# Side-chain replacements in a nanobody against an FeS cluster biogenesis protein

The starting design is a nanobody that sets CDR2 and CDR3 against a bacterial FeS cluster biogenesis domain-containing protein. All structures and outcomes here are computed predictions, untested by experiment.

Target: MDIQIKSSRSVLATDSAVKKLVELKAEESNEDSFLRMGVKPGGCSGLSYEMFFDTERLQNDVFESYDGVDIGIDSQSLEHIKGSTLDYKEGLMETGFSIDNPNATRTCGCGDSFS

Starting nanobody: EVQLVESGGGLVQPGGSLRLSCAASGFTFSDYSFSWVRQAPGKGLEWIGRILRKGTKDYNPSLESLVTISRDNSKNTLYLQMNSLRAEDTATYYCARDKPGSVLHFDFLNFDVWGQGTTVTVSS

The predicted pose of the binder on its target:
């Protein structure tokens, strides 16, 4: 049995995150929609996460395939979020997507920015 | 010009119910998702929930038993039904339009249009 190199080494998504993303993707009008994950300058810690459904696949994007949804990451964003885990939480203290990023020093309590 | 205008706030007794409305104008209502957000006096913003274009609803779990969000695309109007109200539900309630394709609801920068708010006071 050959060892398959799965694209999951760039970003991991938990089952709860994938399930929620599939639900949200059903609201998109284009069935080719994928979740774009990236970072931009900004936020309280210098970089902010950006997540939205996109249809334009760029030459240098890295894609992770999950059952029912793809996650695309541009090459510049990848070095900031490589190895992160995307989770979806439904707790009293926090509802929504969270990102556990091993490249980040936690400096913001909201979880939507890092440095 | 793009506008959201909340209405239906006021004084209500504990245990009571109230329905808020959010009238939209200046854009194609059916193309967008919307959120309700509230701010209690002296507190930060608290996301209540959202309704997506095709009717999918997401709620803050701590408020899910209290509220129901609905939309009427023929009237360009978003609704928030609140039941079994308590004093801690006293707040200014805002409707907000989600940016297209947005996934993150806890980052309030993902809302590109806000209403001015309507005040709900729960008191005997």
């Amino acid at each position: 049995m050959d060892i398959q190199i799965k694209s999951s080494r760039s970003v991991l998504a938990t089952d709860s995150a994938v399930k929620k993303l599939v639900e949200l993707k059903a609201e998109e009008s284009n069935e080719d929609s994928f979740l774009r994950m990236g970072v931009k300058p900004g936020g309280c810690s210098g970089l902010s996460y950006e997540m939205f459904f996109d249809t334009e696949r760029l030459q240098n994007d890295v894609f992770e395939s999950y059952d029912g949804v793809d996650i695309g990451i541009d090459s510049q964003s990848l070095e900031h979020i490589k190895g992160s885990t995307l989770d979806y939480k439904e707790g009293l203290m926090e509802t929504g997507f969270s990102i556990d990023n091993p490249n980040a020093t936690r400096t913001c309590g909201c979880g939507d920015s890092f440095s | 010009e793009v506008q959201l205008v909340e209405s239906g706030g006021g004084l209500v007794q504990p245990g009571g119910s109230l329905r808020l409305s959010c009238a939209a104008s200046g854009f194609t209502f059916s193309d967008y998702s919307f959120s309700w957000v509230r701010q209690a006096p002296g507190k930060g913003l608290e996301w209540i929930g959202r309704i997506l274009r095709k009717g999918t609803k997401d709620y803050n779990p701590s408020l899910e038993s209290l509220v129901t969000i609905s939309r009427d695309n023929s009237k360009n109007t978003l609704y928030l039904q609140m039941n079994s109200l308590r004093a801690e539900d006293t707040a200014t309630y805002y409707c907000a339009r989600d940016k297209p394709g947005s996934v993150l609801h806890f980052d309030f920068l993902n809302f590109d249009v806000w209403g001015q708010g309507t005040t709900v006071t729960v008191s005997s």

Numbering is sequential along each chain and follows no antibody scheme. In CDR2, Leu52, Arg53, Lys54 and Thr56 gather around the target's helical Glu27, while binder Asp58 pairs with target Lys20. In CDR3, Gly101 hydrogen-bonds, backbone to backbone, with target Phe53. Binder Val103 rests on a hydrophobic patch formed by target Leu35, Met51, Phe52, Phe53 and Phe97. Each trial modifies the reference, meaning the best design so far.

## Trial 1: Asp58Met + Tyr59Leu + Leu104Val + Asp107Tyr

Between these replacements and the reference, predicted binding favors the reference. They remove Asp58's salt bridge to target Lys20, shorten the side chain on target Met51 and put a ring where Asp107 meets target Asp112. The variant has no reliable pose, so the cause remains open.

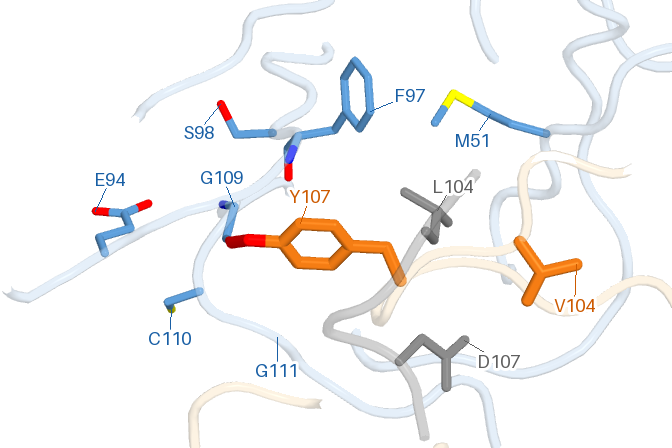
Asp107Tyr and Leu104Val, with old side chains gray, new ones orange, and target residues including Met51 and Phe97 blue. Here and below, any dashes link polar atoms that lie close in one sampled model; the discussion ignores those that don't recur across predictions.

## Trial 2: Gly101Asp + Phe106His

With Gly101Asp + Phe106His, the binder is predicted to hold the target less firmly. It cannot be placed with confidence. A carboxylate beside target Phe53 may be costly, as may a more polar ring against target Phe97.

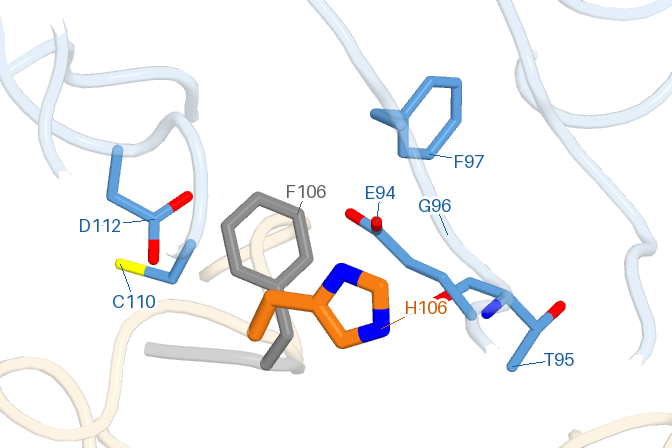
Phe106His with target Thr95, Phe97 and Asp112.

## Trial 3: Arg53Tyr + Lys54Asn

Arg53Tyr + Lys54Asn compromises the predicted affinity. The original side chains hydrogen-bond to the backbone of target Glu27 and Ala26, respectively. Their replacements may lack the flexible reach for this, though no dependable pose emerges to confirm it.

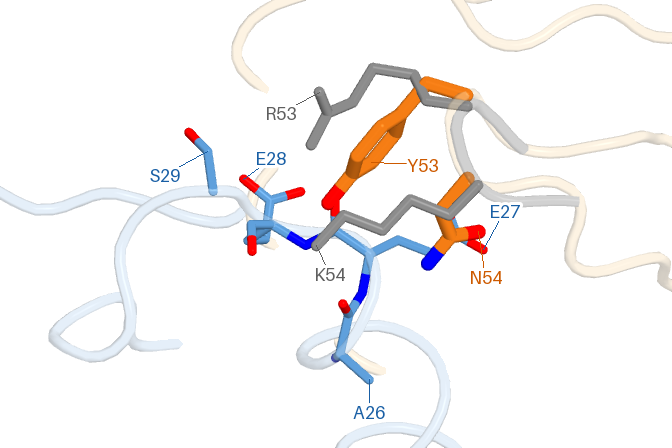
Lys54Asn and Arg53Tyr laid onto the earlier pose, beside target Ala26 through Ser29.

## Trial 4: Lys54Leu + Phe106Ser

One would expect Lys54Leu + Phe106Ser to bind more tightly than the reference. Leu54 gives up the bond to target Ala26 but keeps its backbone hydrogen bond and packing with Glu27. Ser106 trades packing on target Phe97 and Asp112 for a hydrogen bond to that aspartate, a natural partner for a hydroxyl. Either replacement could explain the gain, and both are carried forward.

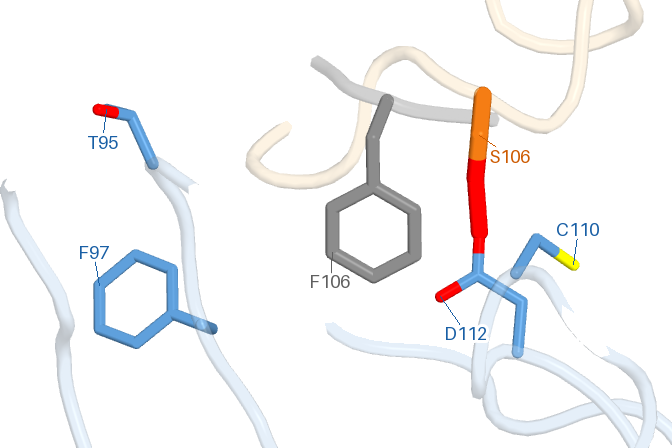
Phe106Ser with target Phe97 and Asp112.

## Trial 5: Pro100Lys + Leu104Asn + Ser106Tyr + Leu109His

This combination has the advantage in predicted binding and becomes the reference. Tyr106 leaves target Asp112 to lie against Gly96, while Asn104 only grazes target Met51, where leucine packs. Binder positions 100 and 109 make no steady contact before or after. The contacts do not explain the gain.

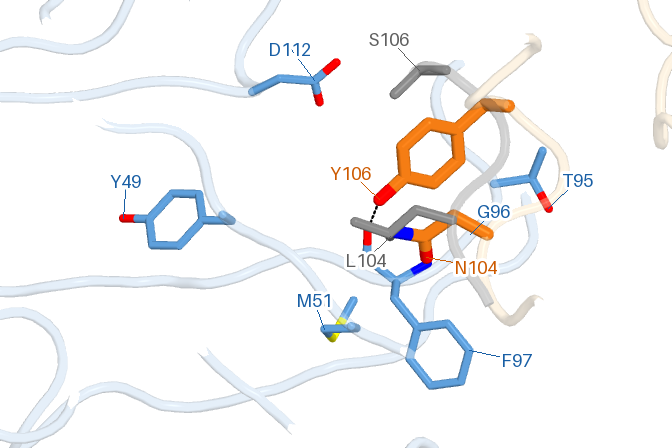
Ser106Tyr and Leu104Asn with target Met51, Gly96, Phe97 and Asp112.

## Trial 6: Gly55Glu + Asn104Trp

With Gly55Glu + Asn104Trp, the modelled grip loosens. Trp104 adds packing on target Met51, Phe97 and Ile99, but binder Arg53 loses target Ser29, and binder Asp107 approaches the like charge of target Asp112. Glu55, like the glycine, only brushes target Glu27. The added packing may not repay the disturbance elsewhere.

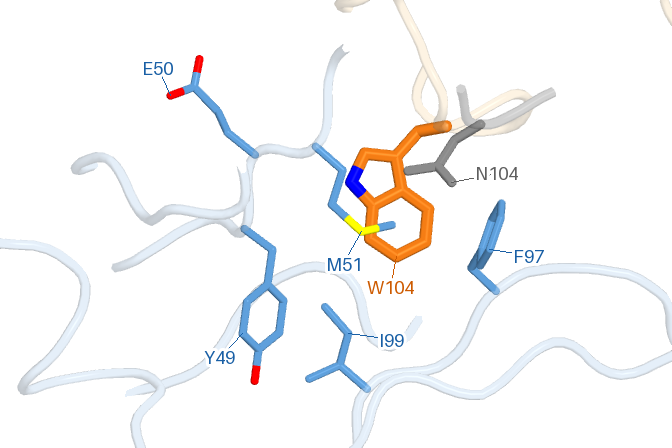
Asn104Trp with target Met51, Phe97 and Ile99.

## Trial 7: Leu52Tyr + Arg53Tyr + Asn104Phe + His105Tyr

These aromatic replacements severely compromise the computed affinity. No convincing pose remains. Losing Arg53's side-chain bond to the backbone of target Glu27 is a plausible cause, but so is added bulk in both loops.

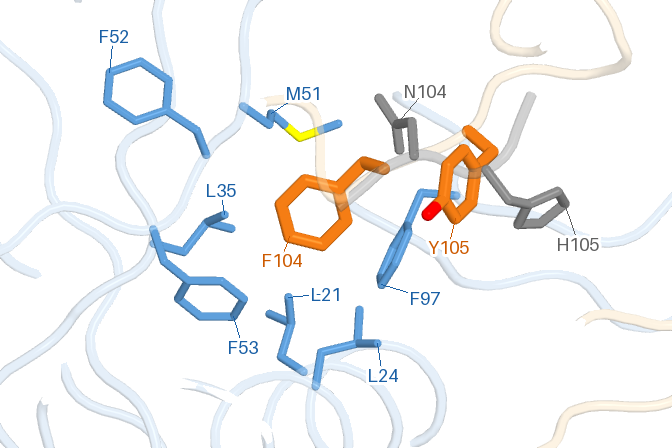
Asn104Phe and His105Tyr with target Met51, Phe53 and Phe97.

## Trial 8: Leu52Asn + Tyr106Trp

Leu52Asn + Tyr106Trp is expected to bind far more weakly than the reference. A polar amide replaces the leucine on target Glu27, and a larger ring replaces the tyrosine on target Gly96. Either could spoil the fit, and the new placement is uncertain.

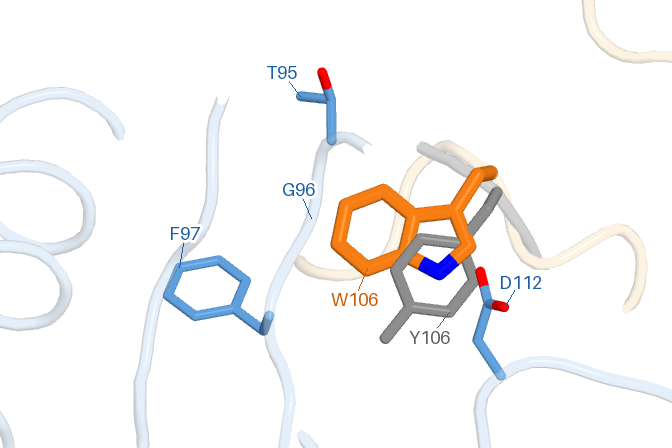
Tyr106Trp with target Thr95, Gly96 and Phe97.

## Trial 9: Leu52Tyr + Asp58Val

Leu52Tyr + Asp58Val ties with the reference in predicted binding and is not kept. Tyr52 extends its packing from target Glu27 to Leu24, while Val58 forfeits the salt bridge to target Lys20 but removes a like charge near Glu23. Binder Val103 exchanges target Phe52 for Leu24. Gains and losses may cancel.

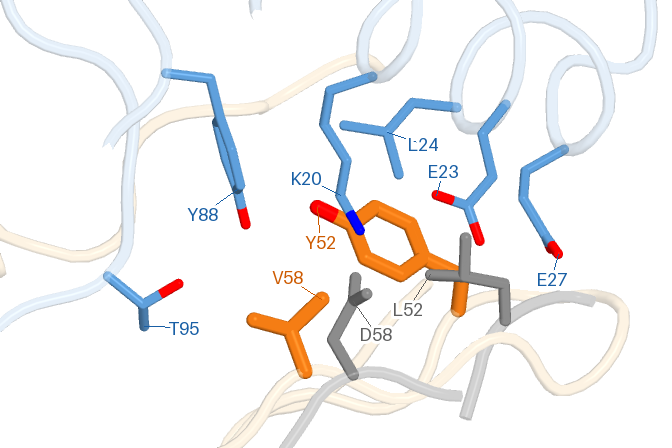
Leu52Tyr and Asp58Val with target Lys20, Glu23, Leu24 and Glu27.

## Trial 10: Arg50Gly + Arg53Tyr + Asn104Leu + His105Pro

With these replacements, the binder is predicted to hold far less firmly. Removing Arg50 should ease repulsion from target Lys20, but the variant also loses the arginine bonded to target Glu27 and the histidine on target Thr95. Without a trustworthy pose, the cause is unresolved.

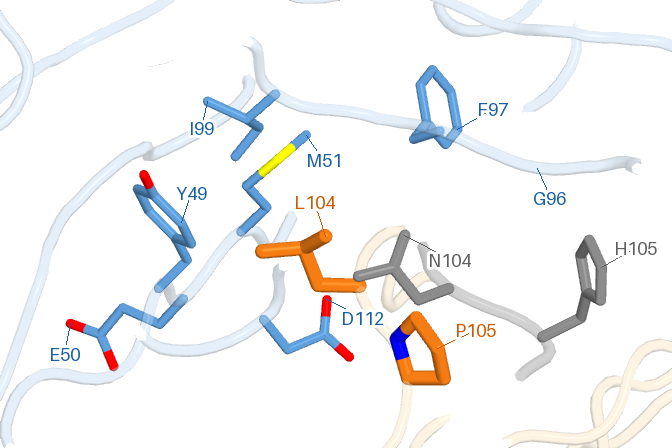
Asn104Leu and His105Pro with target Met51, Gly96 and Phe97.

## Trial 11: Leu52Arg + Leu54Ala

Leu52Arg + Leu54Ala sharply lowers the predicted affinity. Both leucines lie against target Glu27 in the reference. Arginine might seem a good partner for that glutamate, yet no clear pose forms, suggesting that nonpolar packing matters more here than added charge.

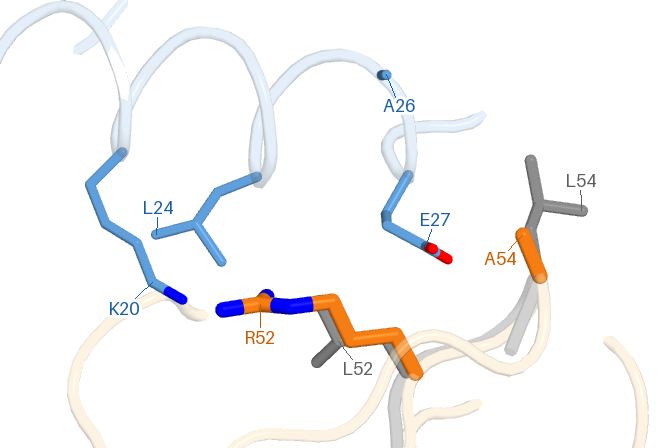
Leu52Arg and Leu54Ala laid onto the earlier pose, near target Leu24, Ala26 and Glu27.

## Trial 12: Gly101Leu + Val103Leu

One would expect Gly101Leu + Val103Leu to bind more tightly, and it becomes the reference. Leu101 keeps the backbone bond to target Phe53 and adds packing on Leu24, Glu28 and Phe53. Leu103 leaves target Phe52 and Phe53, touches Leu21, Leu35, Met51 and Phe97, and pairs its backbone with Met51.

Nearby, binder Lys100 meets target Phe52, binder Ser102 bonds to the backbone of target Met51, and binder Asp107 forms a salt bridge with target Lys40. Together, the leucines seem to fill the hydrophobic surface between helix and strands while seating CDR3 along a strand.

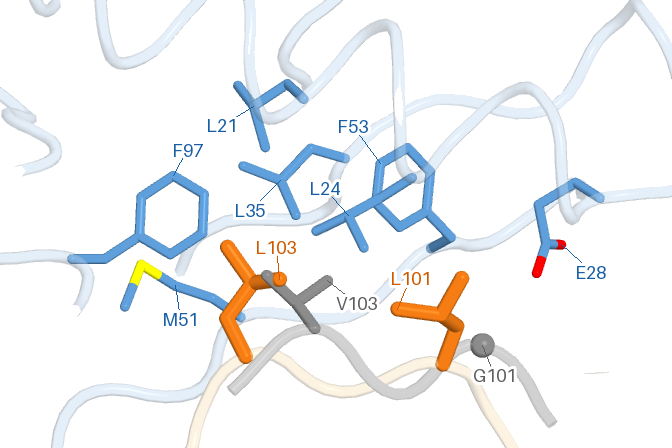
Val103Leu and Gly101Leu with target Leu21, Leu24, Leu35, Met51 and Phe53.

## Trial 13: Leu54Lys + Lys100Glu + Leu103Val + Asn104Gly

Against this combination, the reference has a large advantage in predicted binding. The pose changes: Val103 leaves target Leu21, Leu35 and Phe97 for Tyr49, Ser98 and Ile99, and binder Glu100 sits on target Leu24 instead of Phe52. New hydrogen bonds from Lys54 and Gly104 to the target backbone apparently cannot compensate for the displaced loop.

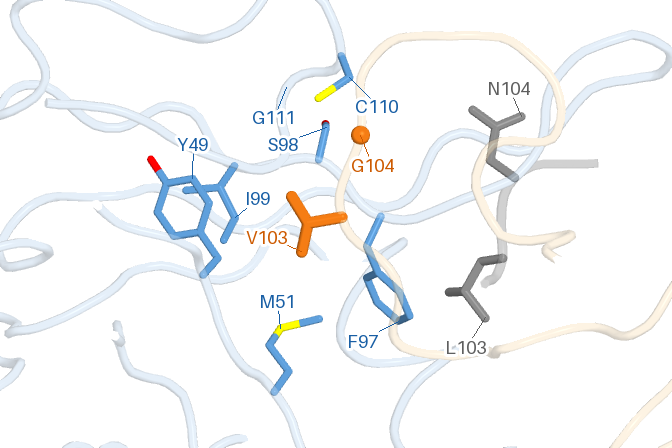
Leu103Val and Asn104Gly near target Tyr49, Met51, Phe97 and Ile99, with the old binder laid onto the new pose.

## Trial 14: Leu52Ala + Leu101Gly

With Leu52Ala + Leu101Gly, the computed hold is much weaker. Alanine offers less surface to target Glu27, and glycine has no side chain to cover target Leu24 and Phe53. Thinning both contact patches at once may be why the binder finds no settled pose.

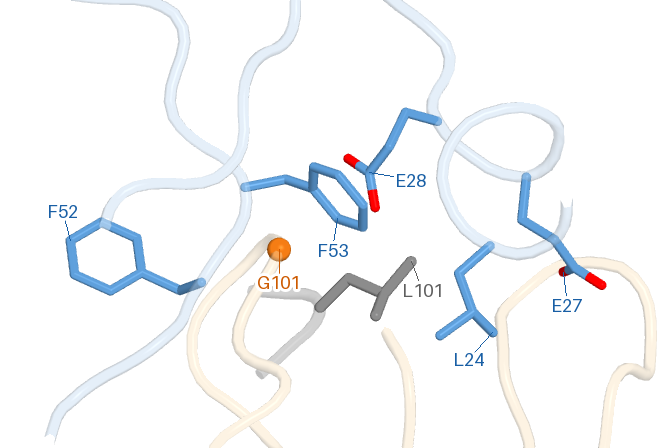
Leu101Gly with target Leu24, Glu28 and Phe53.

## Trial 15: Thr56His + Leu103Val

Thr56His + Leu103Val greatly reduces the modelled affinity. The threonine that hydrogen-bonds to target Glu27 is gone, the side chain reaching target Leu21 is shorter, and the pose is unreliable. Valine serves at 103 in earlier references, so it may not explain so large a drop alone.

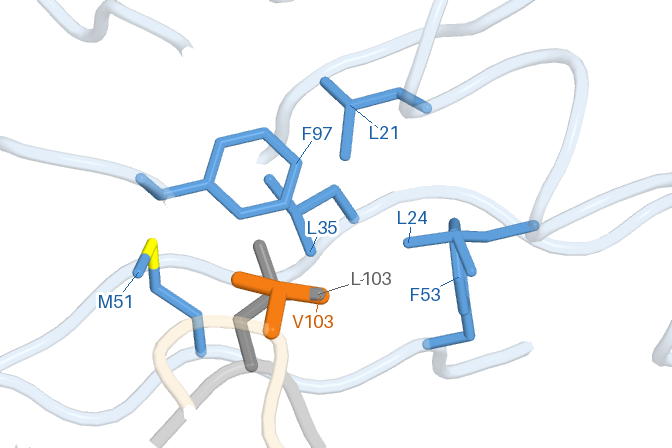
Leu103Val with target Leu21, Leu35, Met51 and Phe97.

## Trial 16: Asp98Ile + His105Pro

Asp98Ile + His105Pro is expected to bind more tightly, and both replacements are kept. Neither position steadily touches the target before or after, so the effect may come through the shape of CDR3. Binder Arg53 gains hydrogen bonds to the backbone of target Ala26 and Glu28, while binder Thr56 loses some contact with target Glu27 and binder Asp58 loses its salt bridge.

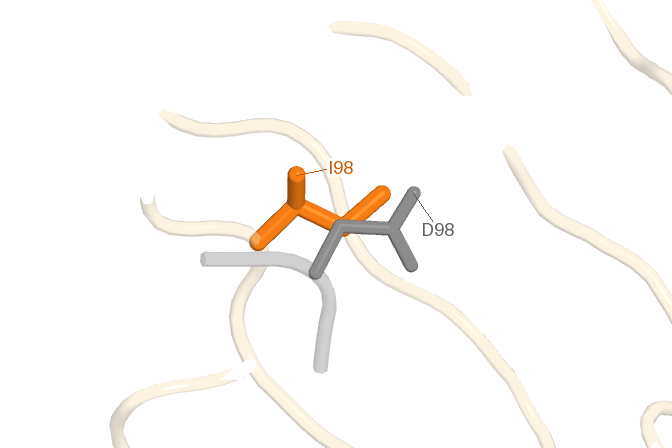
Asp98Ile, with no target residue close enough to be drawn.

## The resulting design

The trial 16 variant is the best overall. It is predicted to bind far better than the start, with moderate confidence in its interface. It carries Lys54Leu + Asp98Ile + Pro100Lys + Gly101Leu + Val103Leu + Leu104Asn + His105Pro + Phe106Tyr + Leu109His.

Final nanobody: EVQLVESGGGLVQPGGSLRLSCAASGFTFSDYSFSWVRQAPGKGLEWIGRILRLGTKDYNPSLESLVTISRDNSKNTLYLQMNSLRAEDTATYYCARIKKLSLNPYDFHNFDVWGQGTTVTVSS

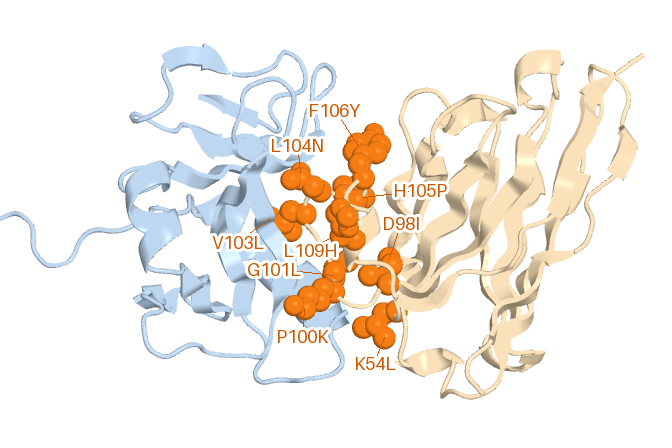
The final complex, with the target pale blue, the binder pale orange and side chains that differ from the start as orange spheres.

## What this target wants

The predictions favor a binder that engages two patches. Around target Glu27, they favor substantial packing side chains at binder positions 52 and 54, Arg53 bonding to the target backbone, and Thr56 bonding to the glutamate. On the hydrophobic surface, they favor leucines at binder positions 101 and 103, with backbones paired to target Phe53 and Met51 and support from binder Ser102. At the edges, binder Lys100 and Asp107 complement target Asp54 and Lys40.

The predictions argue against small or strongly polar residues at binder position 52, tyrosine at 53, large hydrophobic residues at 104, and shortening Leu101 or Leu103. Every replacement comes with others, so these preferences are inferred from combinations.